The target is a DUF1120 domain-containing protein from Buttiauxella.

Target sequence: MRNIMMASVILSLANSSYAAGSIPLKVEGKILTASCTPTFSNGGVIDYGNIVASTLNPTSATKLETKNITLTINCVSPTKVGFSSNDDRQDSDAALYNINVDPAYNFGLGKTATGVNIGSYAVQLNNSAVTADGVNANLIYIQKDNFSNPDRSWTDCGGFYAQSLQQDNWRIMTVGTGLDPIAFTTAEFPMGVTAGIQATDTLGLIDNTPIDGQLTFSLIYL

Starting minibinder sequence: MTVETAKKEIDEAFKKAKELLKKEKSKETQKEVKELFKKNLFLLAFLHHNAPGDSFQPIFKTVYDLDRALRKKFEVGSNPDHAKIIEKAKQ

Modelled complex:
Amino acid sequence: MRNIMMASVILSLANSSYAAGSIPLKVEGKILTASCTPTFSNGGVIDYGNIVASTLNPTSATKLETKNITLTINCVSPTKVGFSSNDDRQDSDAALYNINVDPAYNFGLGKTATGVNIGSYAVQLNNSAVTADGVNANLIYIQKDNFSNPDRSWTDCGGFYAQSLQQDNWRIMTVGTGLDPIAFTTAEFPMGVTAGIQATDTLGLIDNTPIDGQLTFSLIYL
Amino acid sequence: MTVETAKKEIDEAFKKAKELLKKEKSKETQKEVKELFKKNLFLLAFLHHNAPGDSFQPIFKTVYDLDRALRKKFEVGSNPDHAKIIEKAKQ
């Protein structure tokens, strides 16, 4: 019996020691296919809601109130990145002068059931509210044709046209120290959207008509 | 400048745009297109300030269509001096 009890104690120690005598070392990580991700507030939707047709001007364009949205760019590590935009409703742009005096800054709002262009909108960034890594940063841009030049230079977004989005990816925007692009982990780009609706006599509304504007934003690694 | 002379000048600008759309892309034609963009912006800003809105909208639409076609063909951007051009047009 005492020899069996010593063997039982050895088996207990053997079970306890051998079962608890090991620990894993793990090597983990991710190989990522993109270093930055853009997101929009409000799910990327500017919604003017229901607009009663009788509140629209019958003989001239009606300018709607400005609606706000924020683009956020999040990077996995500090990265120099900008963005540009393209009009996914370009063929529906009514080219309304009361939205912008320069045609390059107008975007389409879709068509009526009878194929009439509904209106136009413009998008402006708020330079004073742009941030990089939680601090105010300078909004800067470069035109696509200048971006390809070896001696390229950035321009300060200090005025109405300089802080407006441009169709056809013509304007690349980013944040900088002065005119020099900076790396950031997180940047925020507040934007104002202002739409205009064509004269209702021109539209010839026969039924409920959706407003249908869409831009595609693209990241440009600098 | 008057509204009438500005409308005549914008009509000449439409003819120039259509002529340019027949040409091949080169540094010379890109320069001509950029100069036309400056002229168009001045004329649009002048007409916007001085003409009735209902007569201006068709002009603005025509400039939109032509300038966009030129921008795509010649791969040139807008003029950075917008504020100066627009302020001059108000005088």

All structures and binding effects here are model predictions, and experiments might show something different.

Round 1 mutates the binder from Y to K at position 64 and V to N at position 76. Y64, in helix 3, hydrogen-bonds to target D93 and rests against A95 and P103, while loop residue V76 grazes target D145 and W170. The pair is predicted to be severely damaging, so the starting design remains the baseline. No reliable bound arrangement emerges. Losing the aromatic ring is a plausible cause, though the two effects cannot be separated.

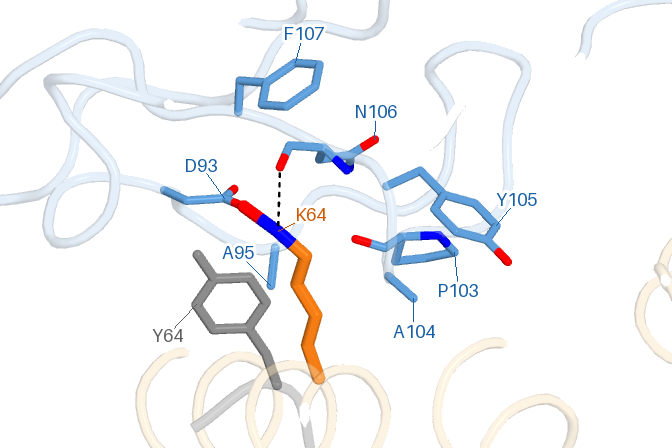
Y to K at position 64, with the old side chain gray, the new one orange and target residues, including D93, A95 and P103, blue. Dashes in these pictures mark polar contacts in a single prediction; the text goes by what most predictions agree on, which may be fewer bonds.

Round 2 tries L to V at position 44, where helix 2 meets target P103. The mutation is predicted to be tolerated but is not kept. Valine contacts target Y97 and V101 instead, apparently an even trade of hydrophobic contacts.

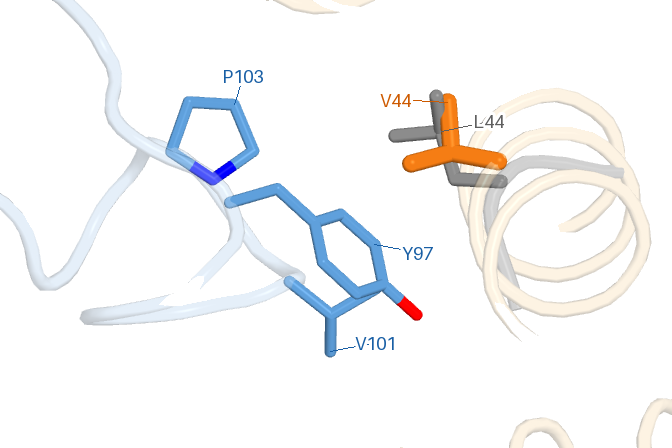
L to V at position 44, with target Y97, V101 and P103.

Round 3 combines F to V at position 60 with V to I at position 76. F60 extends from helix 3 across target A95, L96, Y97, N100, V101 and P103; V76 skims target D145 and W170. This design underperforms in silico and is dropped. V60 reaches only target Y97 while I76 stays peripheral, suggesting that valine is too small to replace the ring.

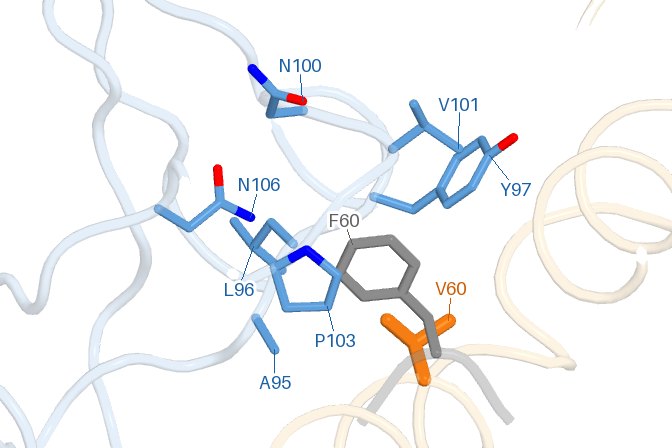
F to V at position 60, with target A95, Y97, V101 and P103.

Round 4 makes E to G at position 75 and H to P at position 82. Loop residue E75 brushes target D145 and W170, and H82, in helix 4, hydrogen-bonds to target D102 and touches Y161. Together the mutations are predicted to be advantageous, and both enter the baseline. P82 lies against target Y105 and Y161, the binder's N79 backbone bonds to Y105, and binder R71 trades target W170 for Q167 and D168. Proline may suit the aromatic surface, or glycine may let the loop resettle.

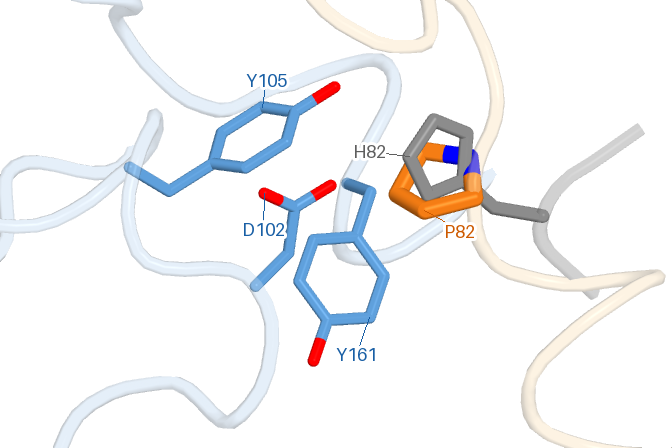
H to P at position 82, with target D102, Y105 and Y161.

Round 5 changes A to D at position 83, a helix 4 site in faint contact with target Y161. It outperforms the baseline in silico and is kept. Aspartate sits against Y161 and hydrogen-bonds to the backbone of target F160 and Y161. The gain likely comes from its carboxylate accepting bonds from backbone amides, which alanine's methyl cannot do.

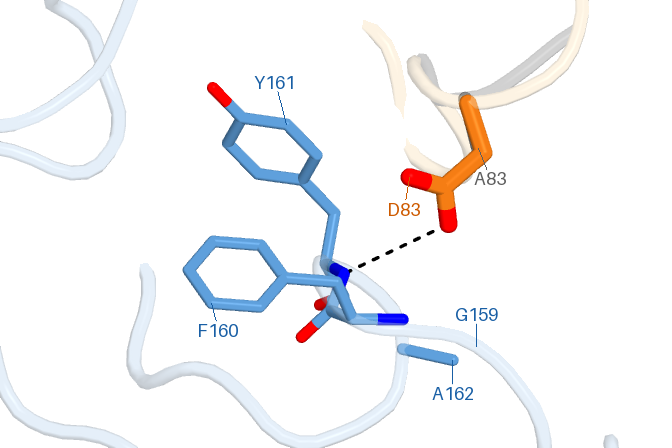
A to D at position 83, with target F160 and Y161.

Round 6 introduces Y to P at position 64. In this baseline, the tyrosine contacts target D93, A95 and P103 and hydrogen-bonds to Q167. The variant underperforms by a wide margin in silico and is discarded. Of those partners, only A95 and P103 remain. Like lysine earlier, proline removes the aromatic ring, and it probably also distorts helix 3.

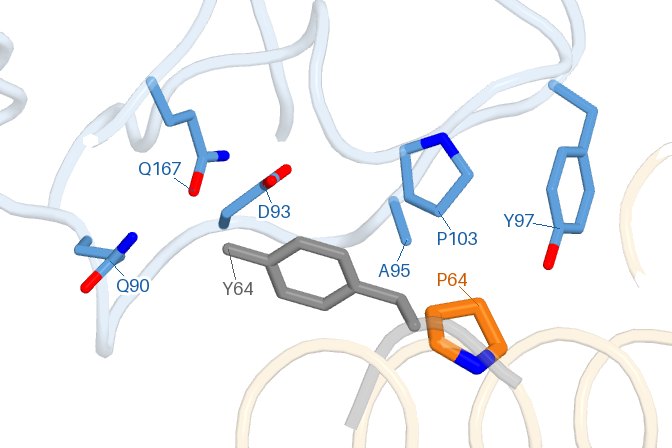
Y to P at position 64, with target D93, A95, P103 and Q167.

Round 7 pairs Q to N at position 57 with P to E at position 80. Q57, in helix 3, hydrogen-bonds to the target backbone at A94, A95 and Y97. Loop residue P80 touches target Q143 and bonds through its own backbone to Y105, Y141 and R171. Predicted to be damaging, the pair is set aside. N57 loses its bonds to the target backbone, while E80 gives up target Y105 and bonds to N146. Asparagine's shorter reach is a likely cause, though glutamate may contribute.

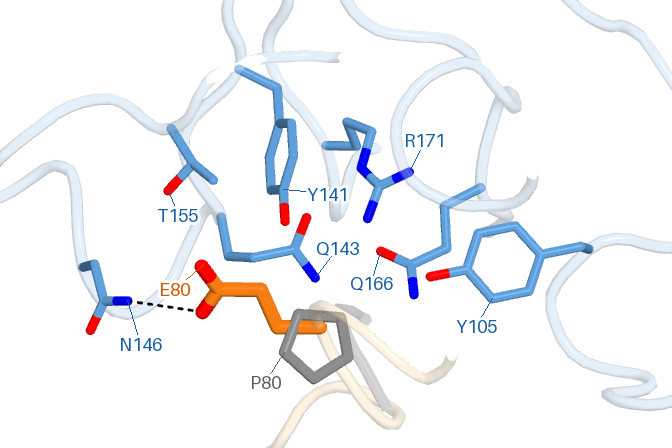
P to E at position 80, with target Y105, Y141, Q143, N146 and R171.

Round 8 tests K to E at position 34 and Q to R at position 57. K34, in helix 2, forms a salt bridge with target D145, and Q57 holds the target backbone at A94, A95 and Y97. In silico the design underperforms heavily, and the baseline stands. E34 puts a negative charge near D145, and R57 leaves the backbone site for target Q198. Repulsion and lost hydrogen bonds could both be responsible.

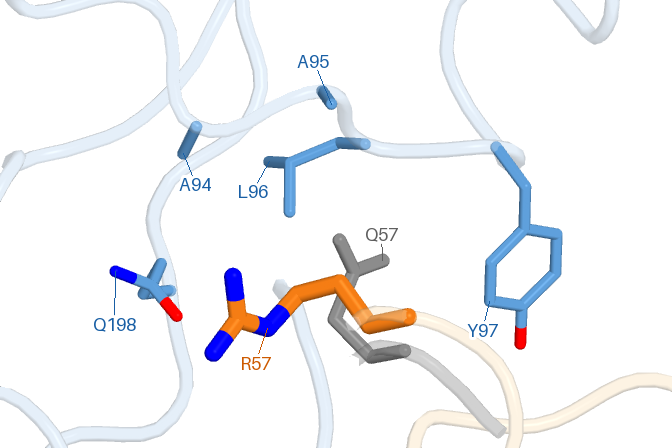
Q to R at position 57, with target A94, A95, Y97 and Q198.

Round 9 brings F to I at position 56 and S to P at position 78. F56, in helix 3, has no consistent target partner; loop residue S78 hydrogen-bonds to target Q166. The combination outperforms in silico and becomes the baseline. P78 nestles against target A104, Q166 and W170, I56 just reaches target Y97, and binder H48 gains a bond to the Y97 backbone. Binder K34 and R71 lose their salt bridges. Added nonpolar contact and a stiffer loop may explain the gain, but neither mutation is tested alone.

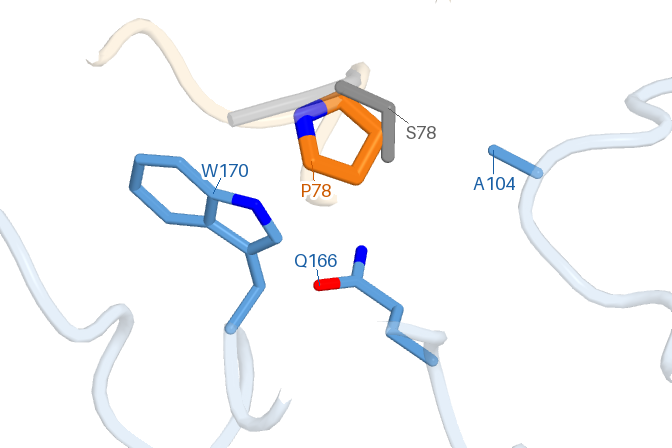
S to P at position 78, with target A104, Q166 and W170.

Round 10 makes K to G at position 34, where lysine now only grazes target D145. Predicted binding is essentially unchanged, and K34 stays. Glycine makes no lasting contact, implying that lysine adds little to this baseline.

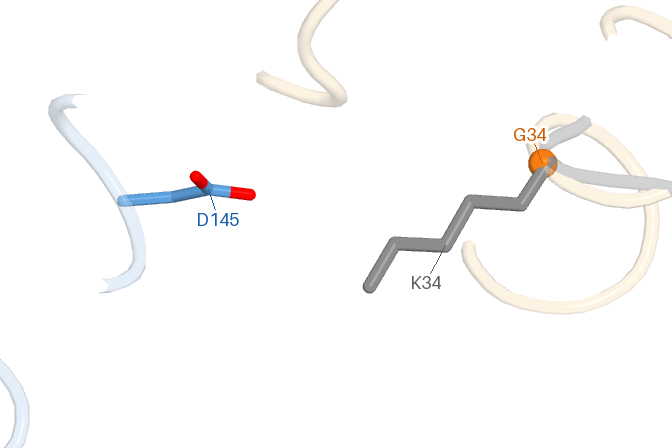
K to G at position 34, with target D145.

Round 11 tries V to A at position 76, at the edge of target W170. The result is neutral in silico and is not adopted. Alanine keeps that light touch, and binder K34 regains its salt bridge to target D145. Position 76 seems too peripheral for this trimming to matter.

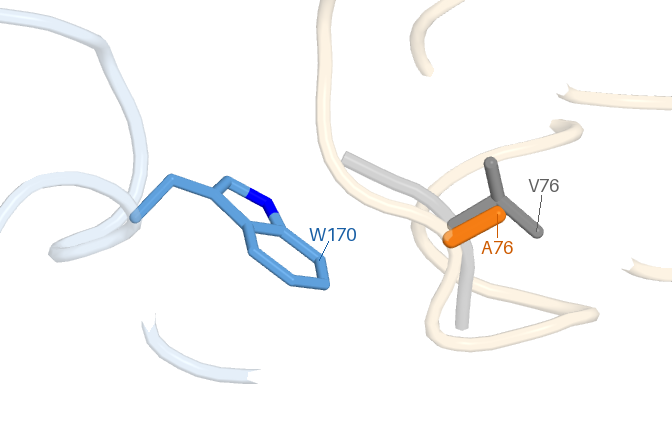
V to A at position 76, with target W170.

Round 12 mutates P to A at position 80, whose backbone bonds to target Y105, Y141 and R171. Alanine is predicted to be tolerated, though the baseline retains proline. The Y105 bond goes, but the others persist, as does contact with target Q143. The main chain probably does most of the work here.

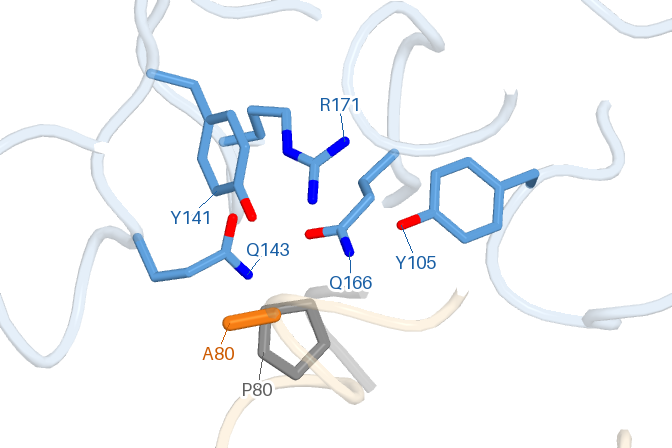
P to A at position 80, with target Y105, Y141, Q143 and R171.

Round 13 changes P to S at position 82, which rests against target D102, Y105 and Y161. The variant performs on a par with the baseline in silico and is not carried forward. Serine keeps these neighbors and hydrogen-bonds to D102 and Y105, perhaps offsetting the loss of the ring.

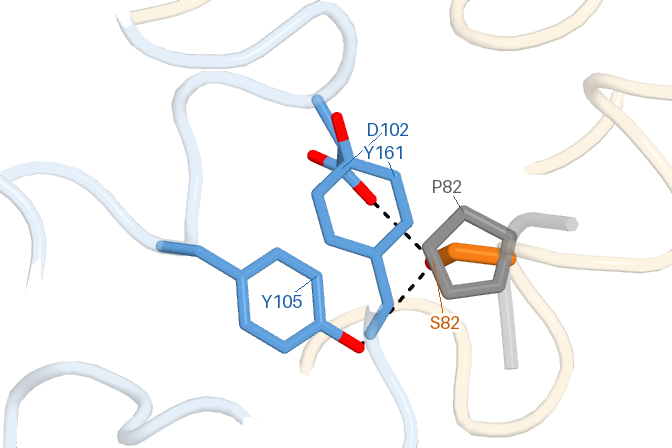
P to S at position 82, with target D102, Y105 and Y161.

Round 14 tests D to E at position 54, where helix 3 touches target S60. The predicted effect is neutral, so D54 remains. Glutamate also reaches target T59 and bonds to the A61 backbone, but these added contacts bring no evident benefit.

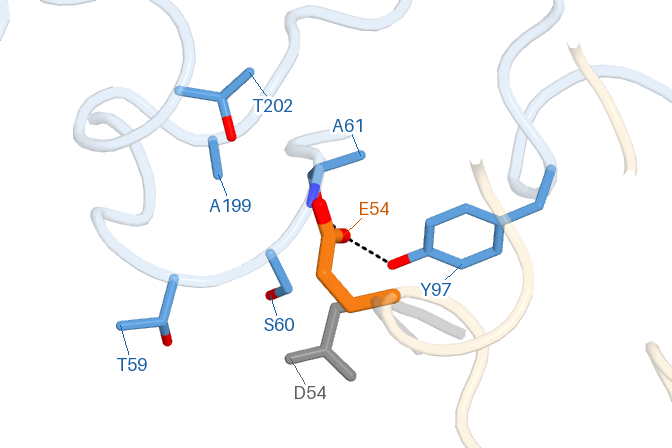
D to E at position 54, with target T59, S60 and A61.

Round 15 combines L to W at position 44 with D to T at position 54, replacing residues that touch target P103 and S60, respectively. The pair is predicted to be damaging and is rejected. T54 disengages, while W44 contacts target Y97 and V101 and bonds to the V101 backbone. Binder H48 and Q57 lose their bonds to target Y97 and A94, respectively. Tryptophan may crowd a site that accepts leucine or valine, although threonine could share the blame.

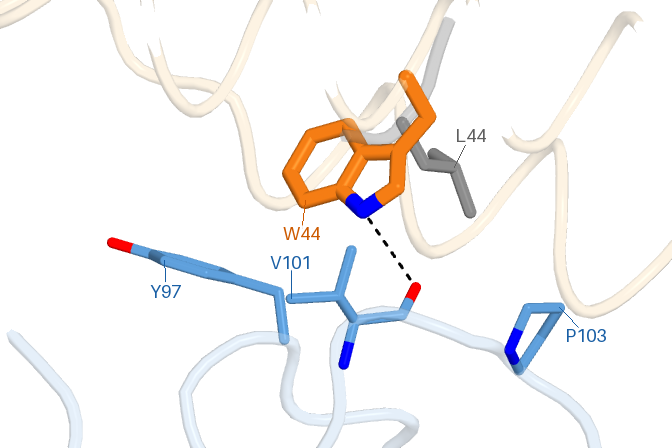
L to W at position 44, with target Y97, V101 and P103.

The best design overall is the round 9 baseline, which far outperforms the start in silico and has a confidently predicted interface. It carries F to I at position 56, E to G at position 75, S to P at position 78, H to P at position 82 and A to D at position 83.

Final sequence: MTVETAKKEIDEAFKKAKELLKKEKSKETQKEVKELFKKNLFLLAFLHHNAPGDSIQPIFKTVYDLDRALRKKFGVGPNPDPDKIIEKAKQ

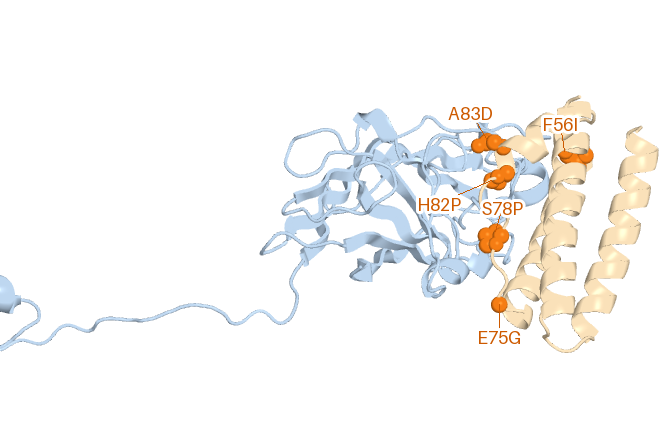
The final complex, with the target pale blue, the binder pale orange and side chains that differ from the start as orange spheres.

The predictions favor a binder whose helix 3 covers the target loop from D93 to P103, with glutamine at position 57 to bond to the backbone and aromatic rings at 60 and 64. The evidence for 57 and 60 comes only from paired mutations. Beside them, binder position 44 suits a modest aliphatic side chain.

Further along the binder, they favor aspartate at 83 for the target backbone around F160, the only gain traced to a single mutation. Proline at 78 against target W170 and proline at 82 against target Y105 and Y161 each belong to a favorable pair, and serine serves about as well at 82. Position 80 bonds through its backbone with either proline or alanine, while 34, 54 and 76 allow some variation.

The predictions argue against proline at binder position 64 and, less directly, against shrinking 60, replacing the glutamine at 57, putting a bulky ring at 44 or placing a negative charge beside target D145.